Interviewer: What chemical problem does this site pose?

Designer: The target, a nucleotidyltransferase-like protein from Acidilobus, presents loops and short strands in which aromatic and aliphatic side chains lie among acidic ones. A binder has to cover the greasy parts while leaving nearby charges and backbone groups with partners or water. Every structure and binding outcome here is predicted, and none is measured.

Interviewer: The target sequence is: MVSRKAFAQAIRMLTSNNVKFTLIGGSVIAIAVGASDLGDDVDLFAESPNVIDNEDAYRAMAEANSWDYGQTWLGTPRITMLVEGEEVPVELYDNLYDFYVPEDFISSARRVEVEGVKVKSIGVEHYLVLKARAGREQDEEALKEIGGLVKGGRLRVDRGRVEELAGEFDERQVILRRLREHGII

The starting minibinder, our first template, is: MFFRLFRRRGPLTPRDHLEVMLAILERFVDGSFTPRDYLIRSIQFAYRKSGIDSPKVAALIEELKAAFEAESPEVEKIVRELLEAVREASR

Backbone model:
């Protein structure tokens, strides 16, 4: 699990290396509910430099800082930082194959604060749409946990916004069905 | 969707990237819709990850990129040539 301090320091270190990015993973939810741990890894949409054309730059950055360099399931950079005595796996994504984050999800992202560090993040509803679209086994487990947060009053979800955002994908009906099945909308 | 087609628990293999590349090119030829703003980058990435080392394929990818940027009527012809070259290189 990535602590709030280690998360914040990882964000700071990426920013100091001139990486521009937006949070798109499970940390979006963890931050929204005030969780003490922000998940197993940090999932980022890399705005600059793009991860498709600049794999060598990301590898060089990792090497210069003595971080492990590997690949995500999709083949984009996965950098494991050592910060605050913790390993922080950072996964960097861009639009590729069927992986798709609409431009307006990124342009409408807002800053959130973790341990005094501000970072751009997609909204809760944006995350839910992306997660429900992906539909892997681990995504279903995450949606089940989030359904519990909604039922328990720990997380508020704007149903109308979810329906609107899901409309940006051909898979709208599948996305909405999965979210309903987990009690999220 | 490629995620559903490959339904993998681990990283995509070089063979998976090759199959994605072929699928992208085949969908283009048969008129299936895909998001276009990153299509060329997906093809370039898939080629790089596929483990294929073919100067002919690499040259056709660059030709396709140029034709796409120019909105050339030659795009479909180049895609068909690239598809054949990838099939040949993968045997």
């Amino acid at each position: 699990m990535v602590s709030r301090k280690a998360f914040a320091q990882a964000i700071r270190m990426l920013t100091s290396n001139n990486v521009k990015f937006t949070l798109i993973g499970g940390s979006v939810i963890a931050i929204a509910v005030g969780a003490s741990d922000l998940g197993d890894d940090v999932d980022l949409f890399a705005e600059s430099p793009n991860v498709i054309d600049n794999e060598d730059a990301y590898r060089a950055m990792a090497e210069a800082n003595s971080w492990d360099y590997g690949q995500t399931w999709l083949g984009t950079p996965r950098i494991t930082m050592l910060v605050e005595g913790e390993e922080v796996p950072v996964e960097l994504y861009d639009n590729l194959y069927d992986f798709y984050v609409p431009e307006d999800f990124i342009s409408s992202a807002r800053r959130v604060e973790v341990e005094g560090v501000k970072v751009k993040s997609i909204g809760v509803e944006h995350y839910l749409v992306l997660k429900a679209r992906a539909g892997r086994e681990q995504d279903e487990e995450a949606l089940k946990e989030i359904g519990g947060l909604v039922k328990g009053g720990r997380l508020r979800v704007d149903r109308g916004r979810v329906e609107e955002l899901a409309g940006e994908f051909d898979e709208r009906q599948v996305i909405l069905r999965r979210l309903r099945e987990h009690g999220i909308i | 969707m490629f995620f559903r087609l490959f339904r993998r628990r681990g990283p995509l293999t070089p063979r998976d990237h090759l199959e994605v590349m072929l699928a992208i090119l085949e969908r283009f030829v048969d008129g299936s819709f895909t998001p276009r703003d990153y299509l060329i980058r997906s093809i370039q990435f898939a080629y790089r990850k596929s483990g294929i080392d073919s100067p002919k394929v690499a040259a056709l990818i660059e030709e396709l990129k140029a034709a796409f940027e120019a909105e050339s009527p030659e795009v479909e012809k180049i895609v068909r040539e690239l598809l054949e070259a990838v099939r040949e290189a993968s045997r």

Trial 1 makes R41->N and F45->Y in the binder's second helix. What do the original residues touch?

Designer: R41 lies against target I52 and forms a salt bridge with D94, while F45 rests on target I52, G75, L96 and Y97. The pair comes out level in the prediction, so the template stays. N41 loses the bridge, and Y45 keeps most of the ring's packing while hydrogen bonding to the target backbone from L74 to T76. Both changes may be tolerated, or they may cancel.

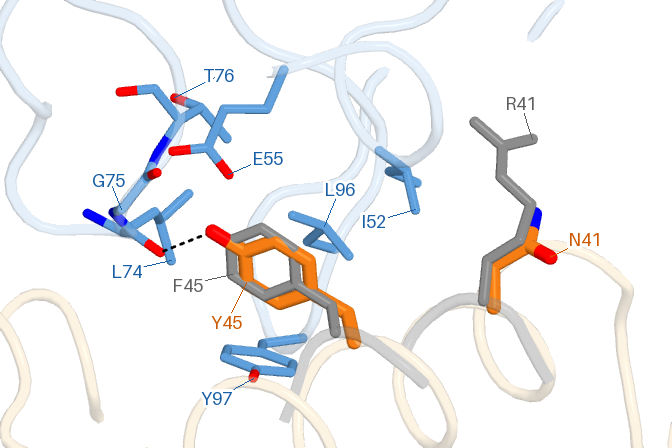
F45->Y and R41->N near target I52, G75, L96 and Y97, with old side chains gray, new ones orange and target residues blue. The close-ups each come from a single predicted structure, whose polar contacts are dashed; the discussion ignores those that don't recur across predictions.

Interviewer: Trial 2 pairs R4->I with F45->Q.

Designer: R4, in the binder's N-terminal loop, has no steady partner, and F45 covers the hydrophobic patch just described. This variant underperforms in silico. I4 only grazes target D98. Q45 reaches the same patch and bonds to the backbone of target L74 and G75, but an amide is probably a poor substitute for a ring there.

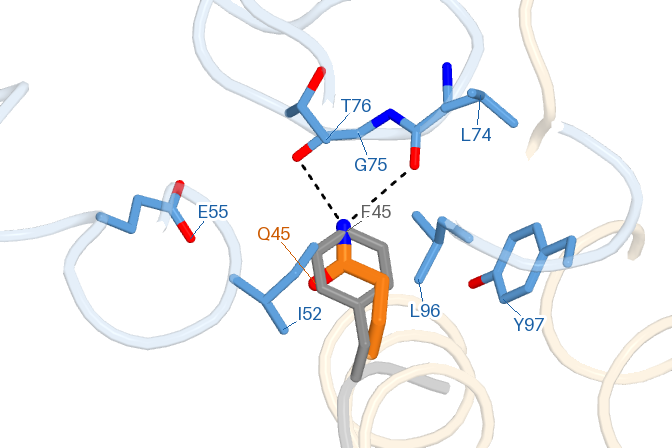
F45->Q beside target I52, L74, G75, L96 and Y97.

Interviewer: What about V20->I and Y38->T in trial 3?

Designer: V20, in the first helix, touches target Y97, and Y38, in the second, lies across target N95, L96 and Y100. The model finds binding about as likely as before, and the template is unchanged. I20 still meets Y97, while T38 retains only N95, suggesting that the large ring at 38 is not indispensable.

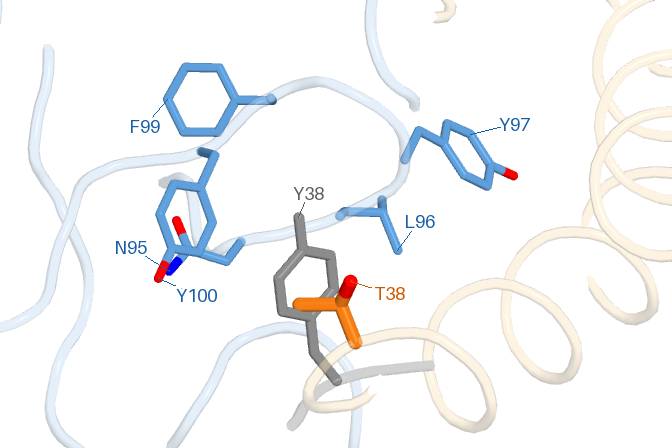
Y38->T near target N95, L96 and Y100.

Interviewer: Trial 4 brings L12->I and S42->T.

Designer: L12, in the loop, pairs its backbone with target W73 and nestles against W73, L74 and Y97. S42, in the second helix, hydrogen bonds to the target Y97 backbone. The result is inferior by the score. I12 preserves its contacts, but T42 loses the hydrogen bond. That may be the cost, though both mutations add branching beside the backbone.

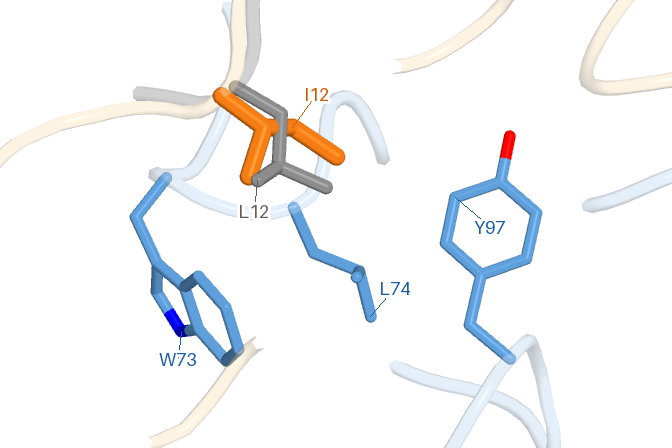
L12->I beside target W73, L74 and Y97.

Interviewer: And trial 5, with Y38->Q and F45->L?

Designer: Y38 covers target N95, L96 and Y100, and F45 spans I52 to Y97. Together the mutations are expected to hurt badly. Q38 leaves Y100 but bonds to the backbone of target Y97 and F99. L45 no longer reaches G75 or Y97, so I suspect it underfills the ring's space.

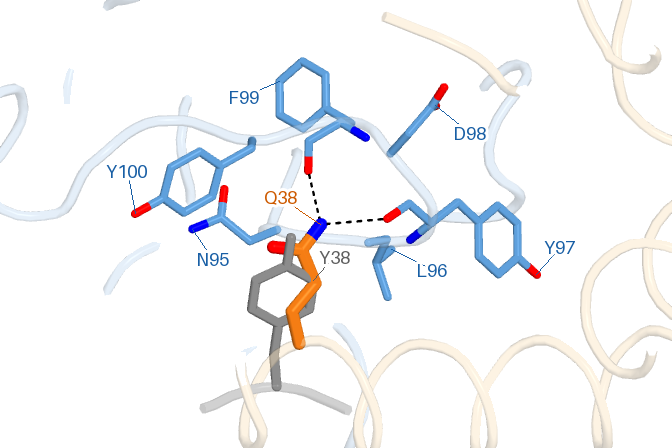
Y38->Q among target N95, L96, Y97, F99 and Y100.

Interviewer: Trial 6 changes two arginines, with R9->E and R41->K.

Designer: Both form salt bridges, the loop's R9 with target E137 and R41 with target D94. The variant ties in silico and is set aside. E9 has no steady contact, and K41 keeps only I52. Both bridges vanish, so they seem to contribute little, as is common for exposed ion pairs.

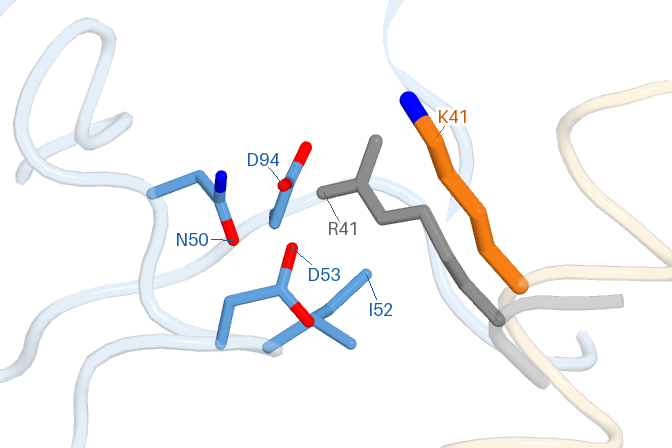
R41->K near target I52, D53 and D94.

Interviewer: What happens with R9->G and Q44->K in trial 7?

Designer: R9 pairs with target E137, and Q44, in the second helix, just brushes target D53. This design comes out ahead in the prediction and becomes the template. G9 has no steady partner, K44 forms a salt bridge with D53, and binder F45 now also meets target T76. The new charge pair is a plausible cause, although glycine may also let the loop settle differently.

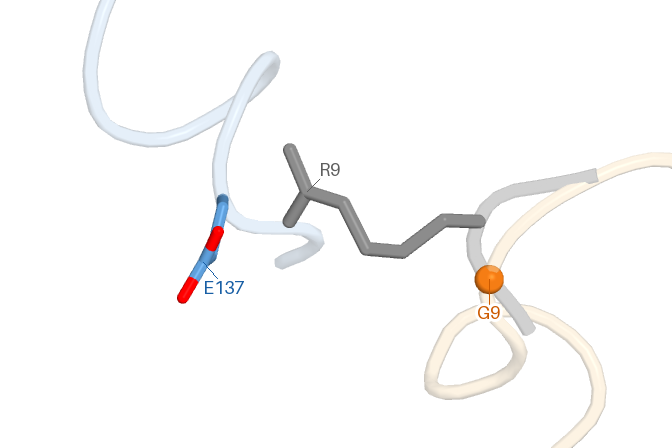
R9->G and target E137.

Interviewer: Trial 8 adds P11->S and R41->N to that.

Designer: The loop's P11 hardly touches target W73, while R41 still contacts target I52 and D94. The variant outperforms the template in silico, so both mutations carry forward. S11 sits more closely against W73, and N41 keeps I52 without the salt bridge. R41->N brought no net gain in trial 1, with a different partner and template, so I cannot assign the credit.

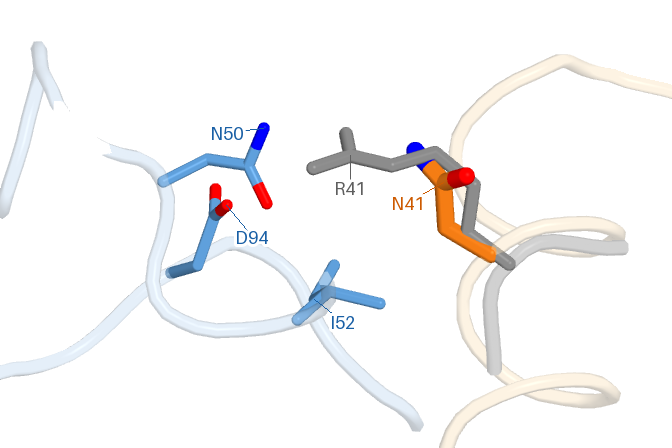
R41->N near target N50, I52 and D94.

Interviewer: Trial 9 makes N41->L and K44->F.

Designer: N41 rests on target I52, and K44 pairs with target D53. By the model, this design is far less likely to bind. L41 only skims I52, F44 finds no steady partner, and binder R48 loses its bridge to target E55. This acidic edge apparently offers little to added hydrophobic groups.

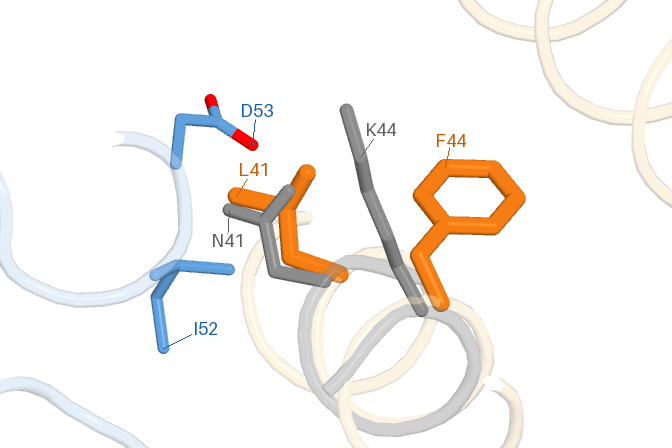
N41->L and K44->F beside target I52 and D53.

Interviewer: How about Y38->R with K49->E in trial 10?

Designer: In this template Y38 touches target N95 and Y100. K49, further along the helix, bridges to target E55 and both touches G75 and bonds to its backbone. The pair falls far behind in the prediction. R38 keeps its neighbours and adds target L96 and a bond to the Y97 backbone. E49 bonds to target Q71 but puts a negative charge beside E55, making repulsion the likelier culprit.

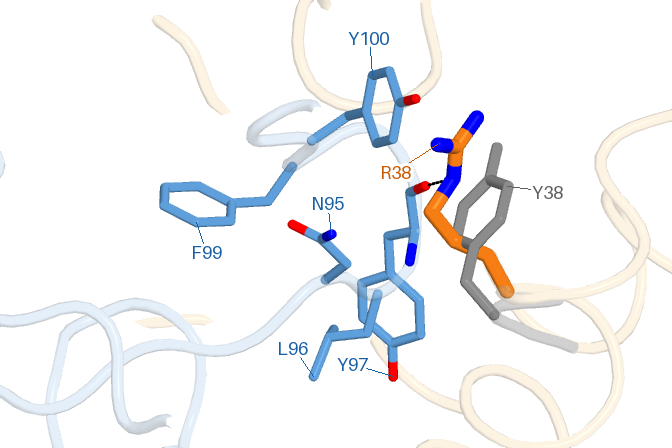
Y38->R near target N95, L96, Y97 and Y100.

Interviewer: Trial 11 combines F6->L and F45->L.

Designer: The loop's F6 now sits among target W73, D98, F99, A134 and R136, while F45 covers target G75, T76, L96 and Y97. The variant is greatly inferior by the score. L6 retains only W73 and D98, and L45 only L96. Leucine seems unable to replace these broad, flat surfaces, though neither trial with L45 isolates it.

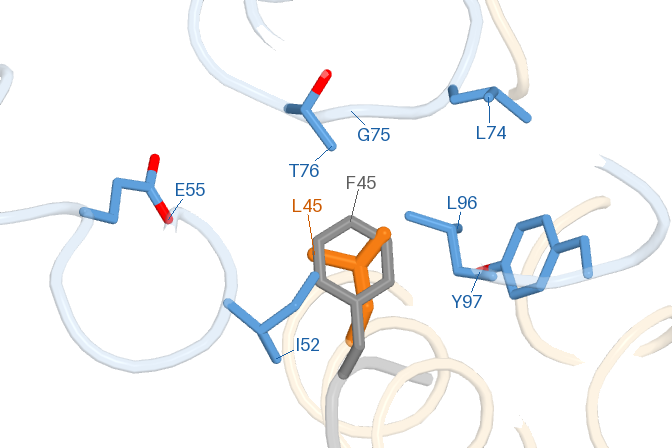
F45->L near target G75, T76, L96 and Y97.

Interviewer: Trial 12 applies S11->P and R48->K.

Designer: S11 lies against target W73. R48, in the second helix, bonds to the target I52 backbone and bridges to E55. The pair is expected to make little difference, and the template holds. P11 loosens the W73 contact, while K48 keeps the backbone bond and switches to target D53. Either cation seems workable at 48, and serine at 11 looks inessential.

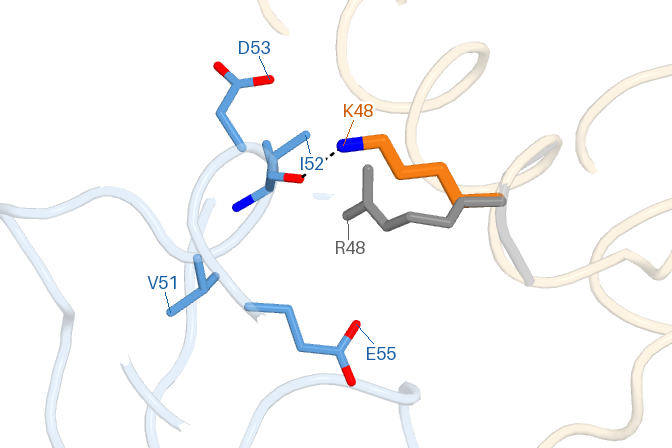
R48->K near target I52, D53 and E55.

Interviewer: What of Y38->L and K44->D in trial 13?

Designer: Y38 meets target N95 and Y100, and K44 has its bridge to target D53. This one underperforms severely in silico. L38 keeps those contacts and adds target L96, but D44 sets one carboxylate against another at D53. As at position 49, charge reversal is the more convincing explanation.

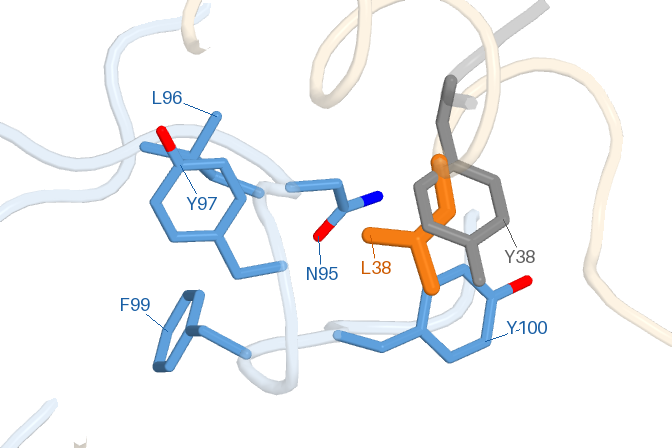
Y38->L beside target N95, L96 and Y100.

Interviewer: Trial 14 tries F2->Y and A46->Q.

Designer: F2 bonds to target D98 through its backbone, and A46, in the second helix, tucks against target Y97. Binding becomes much less likely, by the model. Y2 touches Y97 and D98, while Q46 leaves Y97 and merely grazes target L96. Binder I24, R27 and F33 now meet Y97, suggesting that glutamine crowds the tyrosine into a different position.

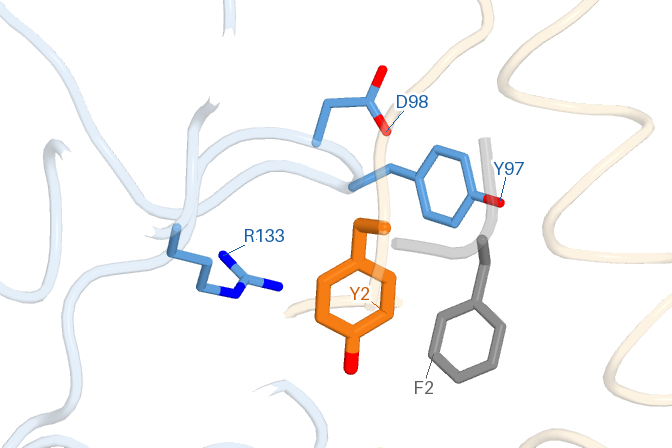
F2->Y near target Y97, D98 and R133.

Interviewer: And K44->Q with K49->H, in trial 15?

Designer: The lysines pair with target D53 and E55 respectively, and K49 also holds target G75. The variant comes out behind in the prediction. Q44 and H49 hydrogen bond to the same acids, but the salt bridges and the G75 contact are gone. Largely neutral partners seem to serve these acids less well than cations do.

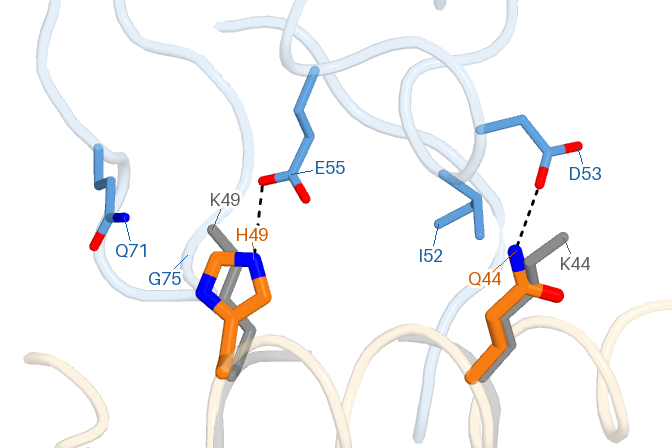
K49->H and K44->Q near target D53, E55 and G75.

Interviewer: Trial 16 makes R7->Q and V20->I.

Designer: The loop's R7 sits near the like charge of target R178, and V20 touches target Y97. The design is about equal by the score and is not adopted. Q7 removes the close charges and brushes target A134, while I20 again keeps Y97. That repulsion was probably weak, perhaps screened by water.

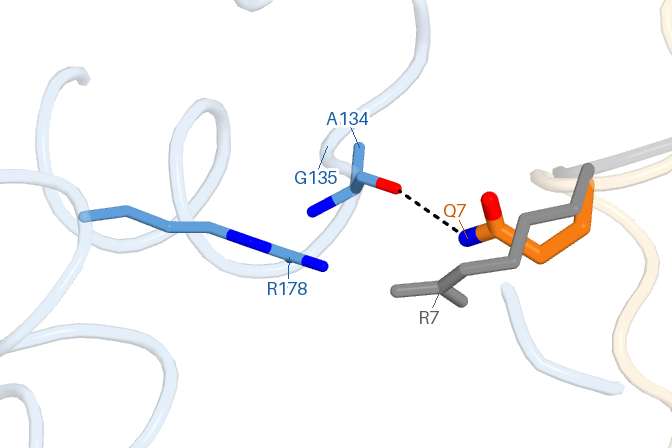
R7->Q near target A134, G135 and R178.

Interviewer: What do R4->S and K49->P do in trial 17?

Designer: In this template R4 makes a backbone bond to target D98, and K49 engages target E55 and G75. The mutations are expected to hurt a great deal. S4 scarcely reaches D98, binder L5 loses its own bond there, and P49 has no steady contact. Proline removes the charge and may distort the helix, though the loosened loop could share the blame.

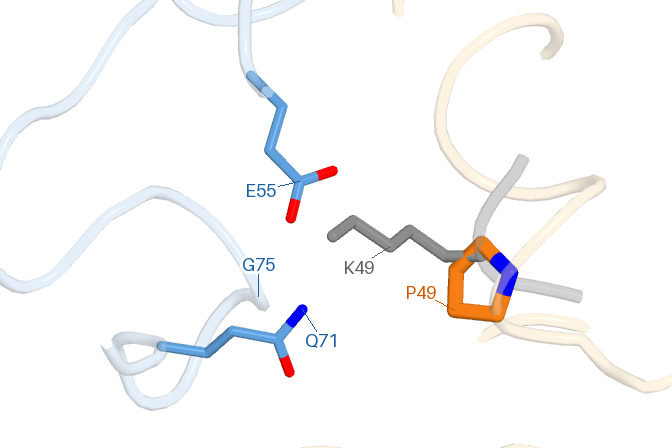
K49->P near target E55, Q71 and G75.

Interviewer: Trial 18 joins F3->M to Y38->Q.

Designer: The loop's F3 lies on target Y97 and D98 and bonds to D98 through its backbone, while Y38 touches target N95 and Y100. The variant is inferior by the score. M3 nearly lets go, and binder M1 loses contacts too. Q38 again trades Y100 for bonds to the target backbone. A weakened loop anchor could explain it, but Q38 appears in both this setback and trial 5, so it remains a suspect.

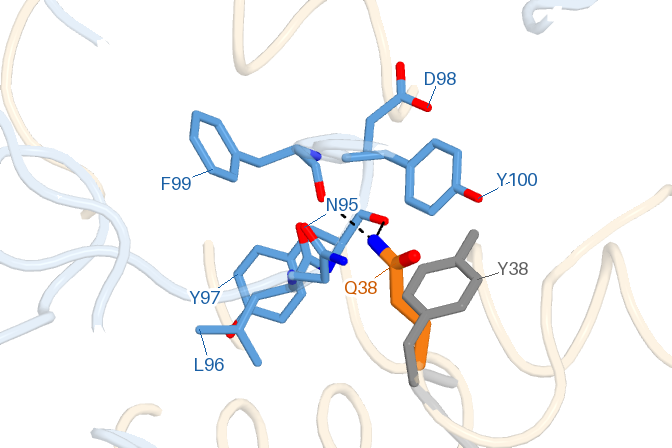
Y38->Q near target N95, L96, Y97, F99 and Y100.

Interviewer: Which design stands best overall?

Designer: The template from trial 8, carrying R9->G, P11->S, R41->N and Q44->K. It outperforms the start in silico, and its interface is predicted with confidence.

Its sequence is: MFFRLFRRGGSLTPRDHLEVMLAILERFVDGSFTPRDYLINSIKFAYRKSGIDSPKVAALIEELKAAFEAESPEVEKIVRELLEAVREASR

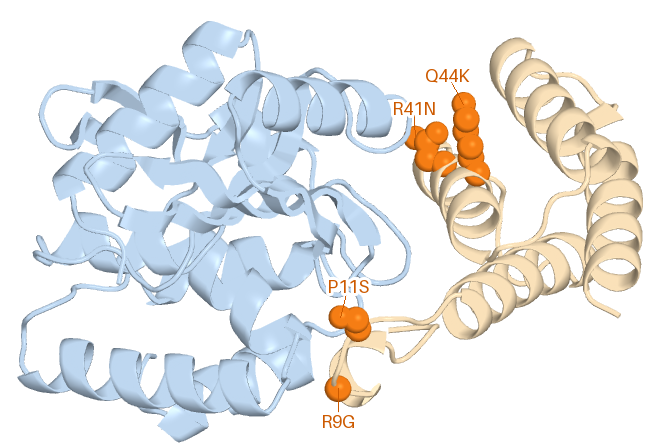
The final complex, with the target pale blue, the binder pale orange and side chains that differ from the start as orange spheres.

Interviewer: So what does this target want from a binder?

Designer: Mutations came in pairs, so single positions are inferences. The predictions favor enclosing target Y97 with binder L12, H17, V20, S42, F45 and A46. They favor an aromatic ring at 45, and small side chains at 42 and 46, with serine bonding to the target backbone. The N-terminal loop should keep its backbone bonds to target D98 and W73, and probably its phenylalanines at 3 and 6.

Along the target's acidic D53 and E55, they favor cations at binder positions 44, 48 and 49. Positions 7, 9, 11 and 20 look more permissive, and 41 does not need arginine. Position 38 is unresolved, since only threonine passed without a net loss. The changes to avoid are acids facing those acids, hydrophobic replacements at 41 and 44 together, proline at 49, and swapping the well-seated rings at 6 and 45 for leucine.